# Mutational analysis of an antibody Fv against a DinB superfamily protein

The binder covered a surface of helices and adjoining loops on a DinB superfamily protein from Bacteroidota, where acidic side chains lay among polar and hydrophobic ones.

Target sequence: MKRPALERLAQILHQVPAQLSAFSSEEWNTPYGPGKWNKKQVIGHLIDSAVNNHQRFVRIQFEDTPVIRYAQEEWNQYSYHRLQNERLLLQTWIAHNTFLLALLQQIPEAALERTGIGGEGKPFTLAYIVDDYVDHMEHHLKQIL

Starting Fv: VH: EVQLVESGGGLVQPGKSLKLSCEASGFTFSVIAMHWVRQAPGRGLESVAYISPFGDKSKYADAVKGRFTVSRDNAKNLLFLQMNILKSEDTAMYYCARGGNNRAYWGQGTMVTVSS VL: DIQMTQSPSSLPASLGDRVTINCQASQDINNYVNWYQQKPGKAPKLLIYYANRLVDGVPSRFSGSGSGRDSSFTISSLESEDIGSYYCQQDYSLLRTFGPGTKLEIK

Modelled complex:
Amino acid sequence: MKRPALERLAQILHQVPAQLSAFSSEEWNTPYGPGKWNKKQVIGHLIDSAVNNHQRFVRIQFEDTPVIRYAQEEWNQYSYHRLQNERLLLQTWIAHNTFLLALLQQIPEAALERTGIGGEGKPFTLAYIVDDYVDHMEHHLKQIL
Amino acid sequence: EVQLVESGGGLVQPGKSLKLSCEASGFTFSVIAMHWVRQAPGRGLESVAYISPFGDKSKYADAVKGRFTVSRDNAKNLLFLQMNILKSEDTAMYYCARGGNNRAYWGQGTMVTVSS
Amino acid sequence: DIQMTQSPSSLPASLGDRVTINCQASQDINNYVNWYQQKPGKAPKLLIYYANRLVDGVPSRFSGSGSGRDSSFTISSLESEDIGSYYCQQDYSLLRTFGPGTKLEIK
Repeated sequence: MKRPALERLAQILHQVPAQLSAFSSEEWNTPYGPGKWNKKQVIGHLIDSAVNNHQRFVRIQFEDTPVIRYAQEEWNQYSYHRLQNERLLLQTWIAHNTFLLALLQQIPEAALERTGIGGEGKPFTLAYIVDDYVDHMEHHLKQIL
Repeated sequence: EVQLVESGGGLVQPGKSLKLSCEASGFTFSVIAMHWVRQAPGRGLESVAYISPFGDKSKYADAVKGRFTVSRDNAKNLLFLQMNILKSEDTAMYYCARGGNNRAYWGQGTMVTVSS
Repeated sequence: DIQMTQSPSSLPASLGDRVTINCQASQDINNYVNWYQQKPGKAPKLLIYYANRLVDGVPSRFSGSGSGRDSSFTISSLESEDIGSYYCQQDYSLLRTFGPGTKLEIK
């Protein structure tokens, strides 16, 4: 019924692409602080999050408490996000999350109470996993906008 | 193998209380939502209560709201239904159930008869 | 709560008949409908989930369809072992509710 996380994701997809498109190539390649990622690495990390959480959003609905975790540092290291074109990264992030929003809108209330195990090794409901996905996205976007 | 075994049914007078138990085995009970379903003799299936995996959320059919309480003990793999202020229309076989997308698991039921 | 209605309430039929039972939800439930069979004195048995998917081991003469608010359940050729009561049940909300049932009898 009420799905505040989906409203937040929809607002992000409505507002943030224009903000990111406005940055120059130099700004995309400049770390947001000493020893920190640049915008390419941050958006790339959010793409990794989308790919791996897409697994959770689907598989929790039909598997009994699946274990779905990924090695975030290795994904970042071996995806070469820093070497990608920033417009490709942005287009990929937008398209995938637009697809995920549509998917998440279809999940019935009953399925949101199914559980999965992620990187922390303890079970969470699908509802919580969706909220956490959006929280994580907001956290990282704050660092680069 | 998934097993659900209900107990605690019996004959009870109107206005009295009864507590049903369901012992679960063969799956990780603490991560699965649980249900109570009843069936009066000669009548259809009626959902009674729902409880979330972590026990922090419950739902009840209108007919039992305020009188019945569902709870769970995840350390002991037990599901409970506390039934207060029992009425003759509560006479039914009570089933403990868990859902699955392609399978449903039900206990054999425990009979509750409310009669003066 | 999502209310489920079901028709007919009683269905006399002959062996070999094609029988159809209809179910309607009080709101859109997509394809989140299950069909149960119950024999007298036995616990209900799930036959169909997600409107049209047979549980493993259920004979192929059973089928289902539906989306939105409307769904149906069909036995293509009635056999004597199919006698019993049939219930639709929504699997969309937390408190999963049942239709009132259809009693299938040989006439």

All structures and binding outcomes were predicted in silico, and none was measured. Each variant was compared with the working design, the best obtained up to that point. Binder residues are labelled heavy or light and numbered sequentially along each chain; unlabelled residues belong to the target.

## 1. Heavy F54L

Heavy Phe54, in CDR-H2, rested against the target's Pro123, Phe124 and Thr125. F54L was predicted to give a far poorer binder and was discarded. The variant could not be placed reliably on the target. Leucine remained hydrophobic but probably lacked the broad, flat face needed to cover this loop.

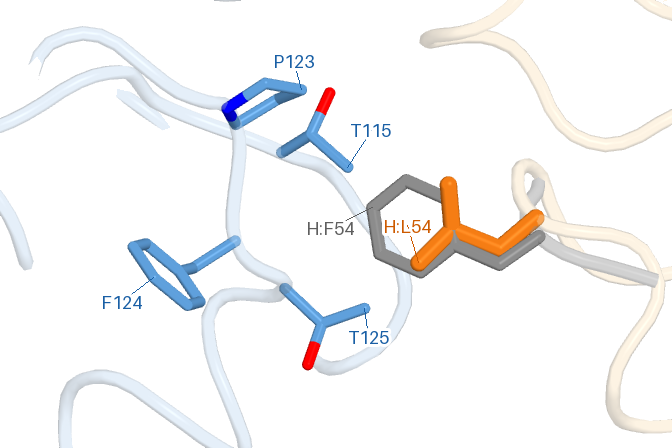
Heavy F54L laid onto the earlier pose, with the old side chain gray, the new one orange and target Thr115, Pro123, Phe124 and Thr125 blue. Each close-up shows one of several predicted models, with close polar atoms joined by dashes; some don't hold up in repeat predictions, and the text doesn't count them.

## 2. Light L94A

Light Leu94, in CDR-L3, touched Glu109 and Glu113 and made a backbone hydrogen bond to Glu109. L94A was classed as affinity-neutral in the prediction and was not adopted. Alanine lost Glu113 but preserved both interactions with Glu109, which gained a salt bridge from heavy Lys59. The backbone bond apparently mattered more than the longer side chain.

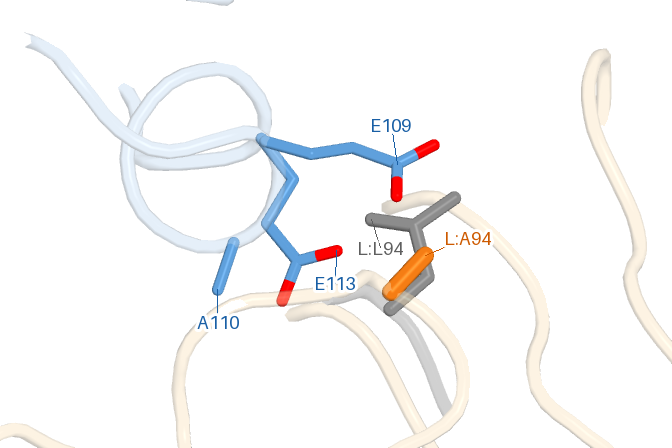
Light L94A beside target Glu109, Ala110 and Glu113.

## 3. Heavy V31F

Heavy Val31, in CDR-H1, sat against Thr65, Thr115 and Pro123, with a backbone hydrogen bond to Thr115. With V31F, the Fv was expected to bind much less strongly, so valine stayed. No dependable binding mode emerged, perhaps because the ring was too large for this space.

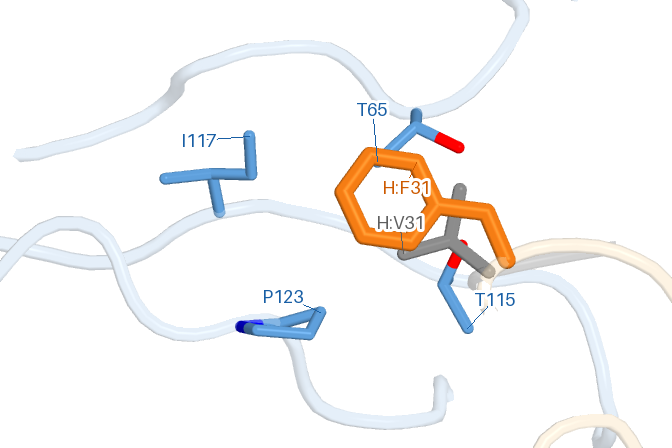
Heavy V31F with target Thr65, Thr115, Ile117 and Pro123.

## 4. Heavy F54Q

F54Q placed an amide where heavy Phe54 had covered Pro123, Phe124 and Thr125. Against the working design, it lost heavily on predicted affinity and was dropped. Its placement was uncertain. Since neither glutamine nor leucine substituted, the aromatic ring itself seemed important.

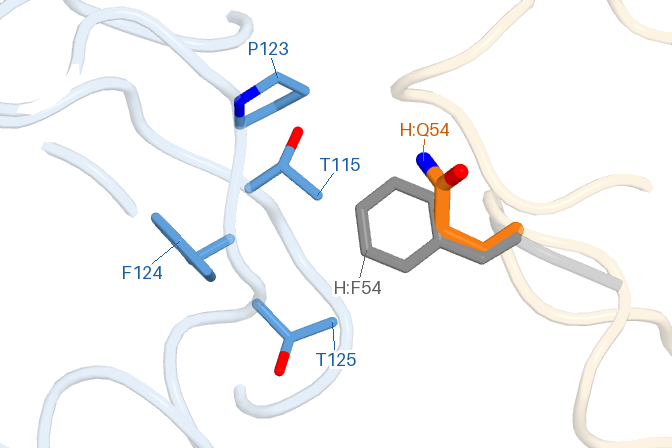
Heavy F54Q laid onto the earlier pose, with target Thr115, Pro123, Phe124 and Thr125.

## 5. Light L95P

Light Leu95, in CDR-L3, had no persistent contact with the target. With L95P, predicted affinity rose, and this variant became the working design. Proline made no lasting contact either, but heavy Phe54 gained contact with Thr115, heavy Arg103 met Asp64, and heavy Lys59 formed a salt bridge with Glu109. Proline may have acted indirectly by restraining the loop in a favorable shape.

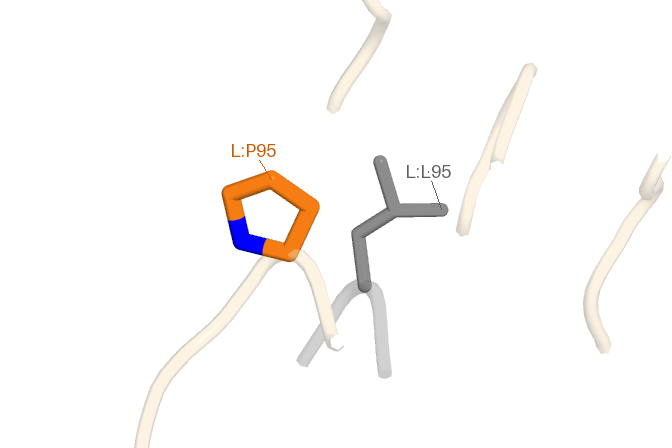
Light L95P, with no target residue near enough to be drawn.

## 6. Light Y92F

Light Tyr92, in CDR-L3, lay against Pro108 and hydrogen-bonded backbone to backbone with Glu109 and Ala110. The prediction for Y92F showed no real departure from the working design, which was retained. Phenylalanine preserved these interactions, and heavy Val31 picked up contact with Thr65. The hydroxyl appeared dispensable.

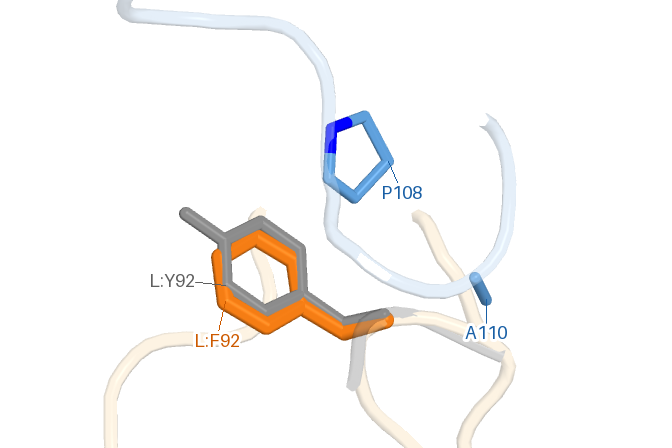
Light Y92F beside target Pro108 and Ala110.

## 7. Light N30R

Light Asn30, in CDR-L1, did not engage the target consistently. N30R gave a likely better binder and was carried forward. Arginine hydrogen-bonded to Gln106, including its backbone, and heavy Val31 gained contact with Thr65. The longer side chain probably bridged a gap that asparagine could not.

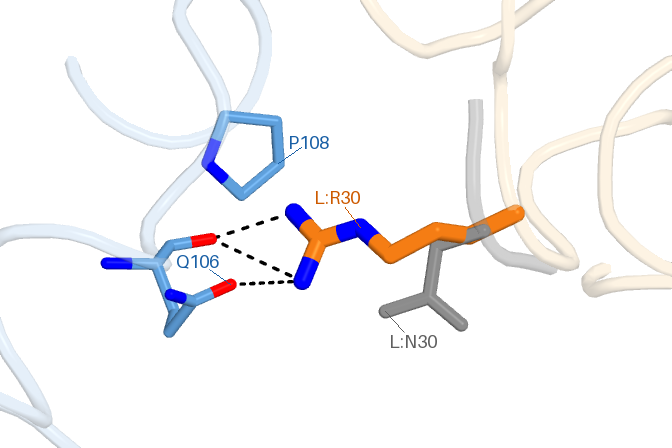
Light N30R with target Gln106 and Pro108.

## 8. Light L94G and R96K

Light Leu94 now touched Glu109 and Ala110 and still bonded to Glu109 through its backbone, while light Arg96, also in CDR-L3, formed a salt bridge with Glu113. Together, L94G and R96K were classed as strongly affinity-reducing in the model and were rejected. No reliable complex was obtained. Glycine may have loosened the loop, or lysine may have paired less well than arginine; the effects could not be separated.

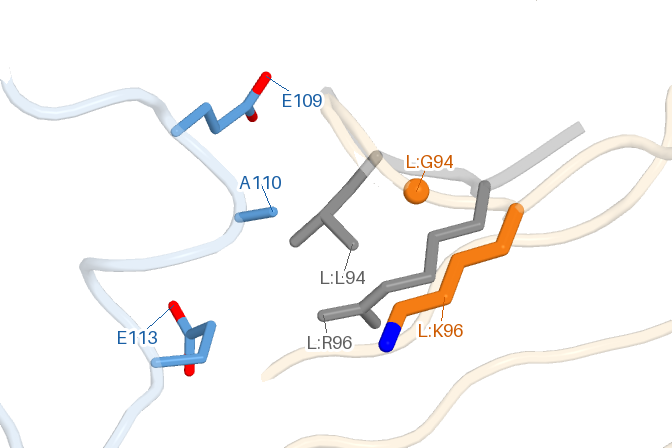
Light L94G and R96K with target Glu109, Ala110 and Glu113.

## 9. Heavy G99L and light Y92F

Heavy Gly99, in CDR-H3, lacked a regular target partner, whereas light Tyr92 lay on Pro108 and bonded to the backbone of Glu109 and Ala110. With G99L and Y92F, the Fv was expected to bind much more strongly, and both mutations entered the working design.

The contacts did not explain the gain: heavy Leu99 found no regular partner, and light Phe92 reproduced the tyrosine's interactions. The earlier neutrality of Y92F hinted that leucine stabilized CDR-H3, but G99L was never tested alone and the background had changed.

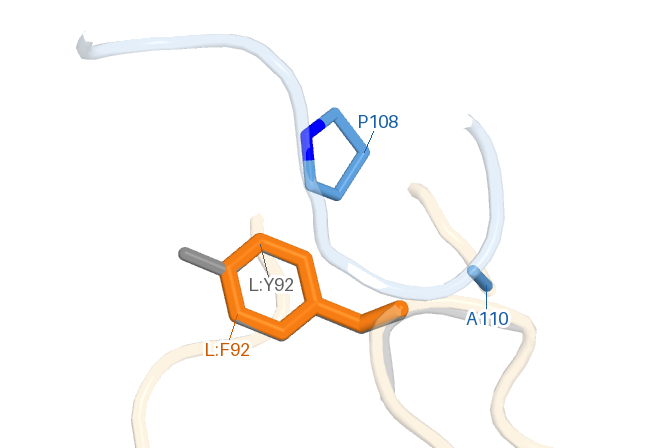
Light Y92F, one mutation of the pair, with target Pro108 and Ala110.

## 10. Heavy P53V and light F92Y

Heavy Pro53, in CDR-H2, touched Thr115, and light Phe92 engaged Pro108, Glu109 and Ala110. The P53V and F92Y variant lost to the working design on predicted affinity and was set aside. Both positions kept their contacts, but heavy Phe54 parted from Thr115, Phe124 and Thr125. Proline may have oriented that neighboring ring, although a contribution from F92Y could not be excluded.

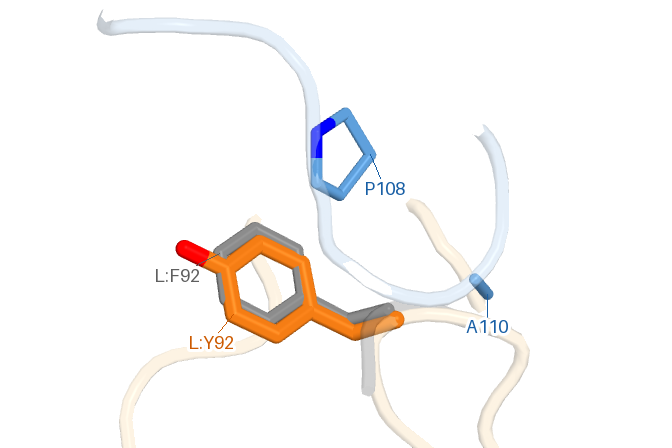
Light F92Y, one mutation of the pair, with target Pro108 and Ala110.

## 11. Light L94Y

L94Y introduced a ring where light Leu94 touched Ala110 and both touched and hydrogen-bonded to Glu109. Predicted affinity sank far below that of the working design, and leucine was kept. Tyrosine contacted Glu109 and Glu113, and light Ser93 met Glu109, but the backbone bond disappeared. Because alanine had preserved that bond, excess bulk probably displaced the loop.

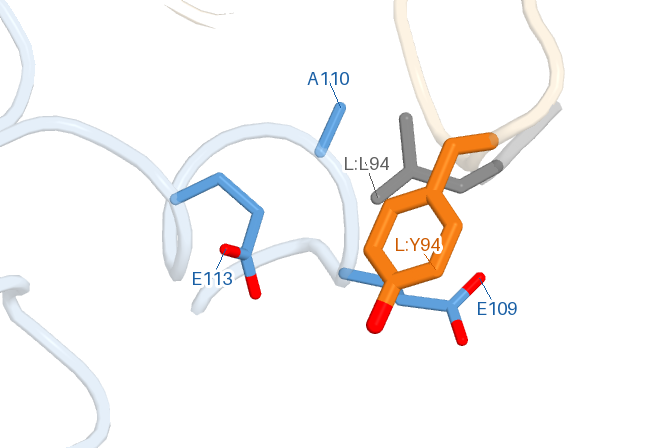
Light L94Y with target Glu109, Ala110 and Glu113.

## 12. Heavy R98N and light D91E

Heavy Arg98, in CDR-H3, formed a salt bridge with Asp64, while light Asp91, in CDR-L3, only grazed Ala110. R98N with D91E registered a decline in computed affinity and was not retained. Heavy Asn98 had no stable target contact, light Glu91 remained marginal, and heavy Pro53 gained Thr125. The lost charge pair was a plausible cause, though neither mutation was isolated.

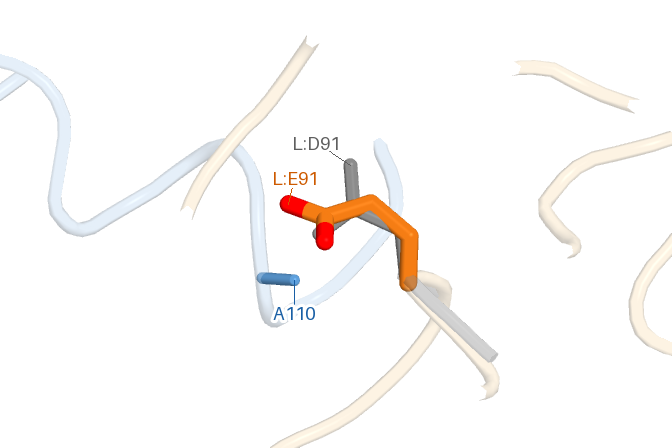
Light D91E, one mutation of the pair, beside target Ala110.

## 13. Heavy V31S and light R96Y

Heavy Val31 engaged Thr65, Thr115 and Pro123, and light Arg96 paired with Glu113. V31S with R96Y gave a likely far poorer binder and was discarded. Serine merely brushed Thr115 and Pro123, without the backbone bond, and tyrosine settled on Ala110 with no salt bridge. Heavy Tyr50 replaced heavy Ala33 against Glu113. Lost packing, lost charge or both could have been responsible.

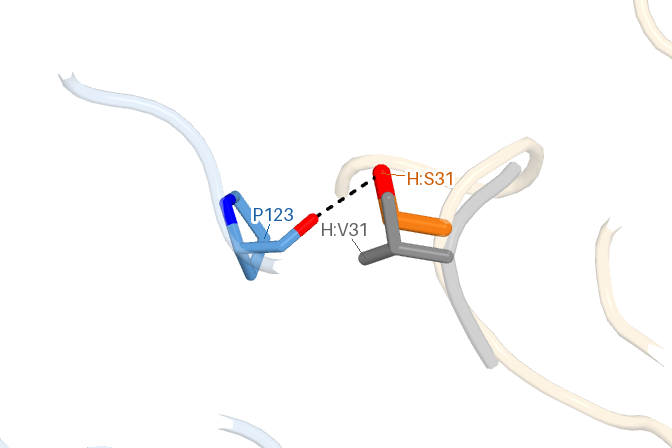
Heavy V31S near target Pro123, with the old binder laid onto the new pose.

## 14. Heavy N101R

Heavy Asn101, in CDR-H3, hydrogen-bonded to the backbone of Gln61. N101R was classed as affinity-neutral by prediction, leaving the working design unchanged. Arginine gave up that bond and lay against Phe62, an apparently even exchange.

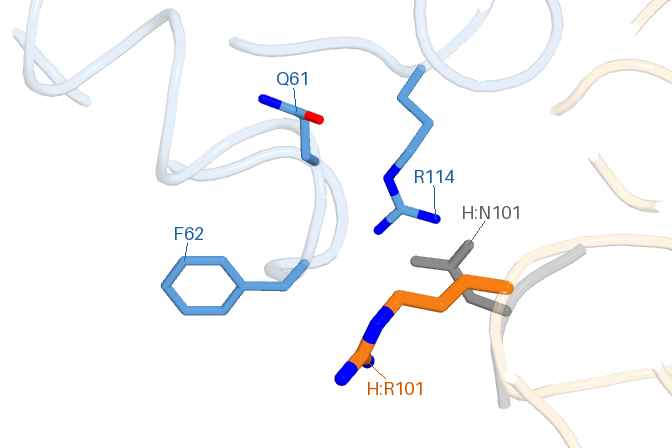
Heavy N101R with target Gln61, Phe62 and Arg114.

## 15. Light R96S

R96S put a short, neutral side chain where light Arg96 had paired with Glu113. So mutated, the Fv was expected to bind much less strongly, and arginine was kept. Serine made no sustained contact. Heavy Lys57 paired with Glu113 instead, but heavy Ala33 left that residue and heavy Arg103 lost its salt bridge to Asp64. Light Arg96 therefore seemed to anchor the wider interface, consistent with both double mutants that replaced it.

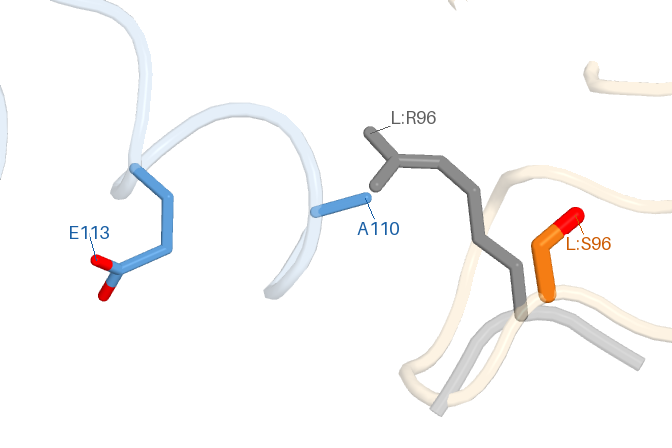
Light R96S with target Ala110 and Glu113.

## 16. Light R30H and L94M

Light Arg30 bonded to the backbone of Gln106, and light Leu94 engaged Glu109 and Ala110. Against the working design, R30H with L94M lost by a wide margin on predicted affinity and was rejected. Histidine scarcely reached Gln106. Methionine kept the backbone bond to Glu109 but lay against Ala110 and Glu113.

Glu113 lost its salt bridge with light Arg96 and its contact with heavy Ala33, while heavy Tyr50 packed against it and heavy Pro53 met Thr125. Methionine may have disturbed the charge pair, but its effect could not be distinguished from that of histidine.

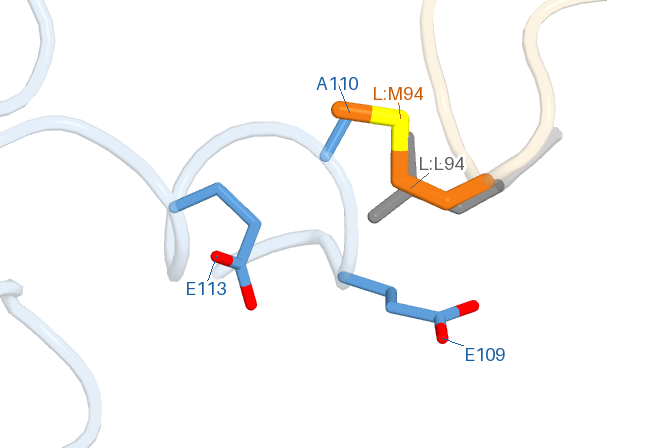
Light L94M, one mutation of the pair, with target Glu109, Ala110 and Glu113.

## The resulting design and the preferences of the target

The best design was variant 9, carrying heavy G99L and light N30R, Y92F and L95P. Its interface was modelled with confidence, and it was predicted to bind far better than the starting Fv.

Final Fv: VH: EVQLVESGGGLVQPGKSLKLSCEASGFTFSVIAMHWVRQAPGRGLESVAYISPFGDKSKYADAVKGRFTVSRDNAKNLLFLQMNILKSEDTAMYYCARLGNNRAYWGQGTMVTVSS VL: DIQMTQSPSSLPASLGDRVTINCQASQDIRNYVNWYQQKPGKAPKLLIYYANRLVDGVPSRFSGSGSGRDSSFTISSLESEDIGSYYCQQDFSLPRTFGPGTKLEIK

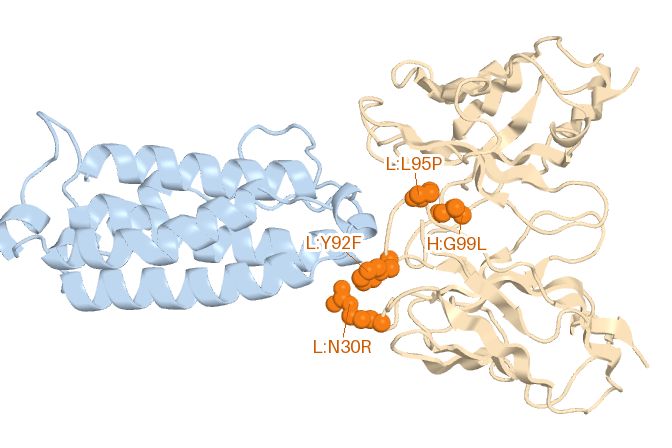
The final complex, with the target pale blue, the binder pale orange and side chains differing from the start as orange spheres.

On the heavy chain, the predictions favored an aromatic ring at 54 over Thr115 and Pro123 to Thr125, probably supported by proline at 53, and a compact hydrophobic residue at 31. They also favored positive charges facing the target's acids, above all light Arg96 at Glu113, accompanied by heavy Arg98 and Arg103 at Asp64 and heavy Lys59 at Glu109.

On the light chain, they favored arginine at 30 to reach Gln106, and a CDR-L3 backbone bonded to Glu109 and Ala110, with either tested ring at 92 and leucine or alanine at 94. Away from direct contact, light Pro95 was favored, as was heavy Leu99 in combination with light Phe92. Heavy 101 tolerated asparagine or arginine. The changes to avoid were loss of the ring at heavy 54, bulky rings at heavy 31 or light 94, and replacement of light Arg96.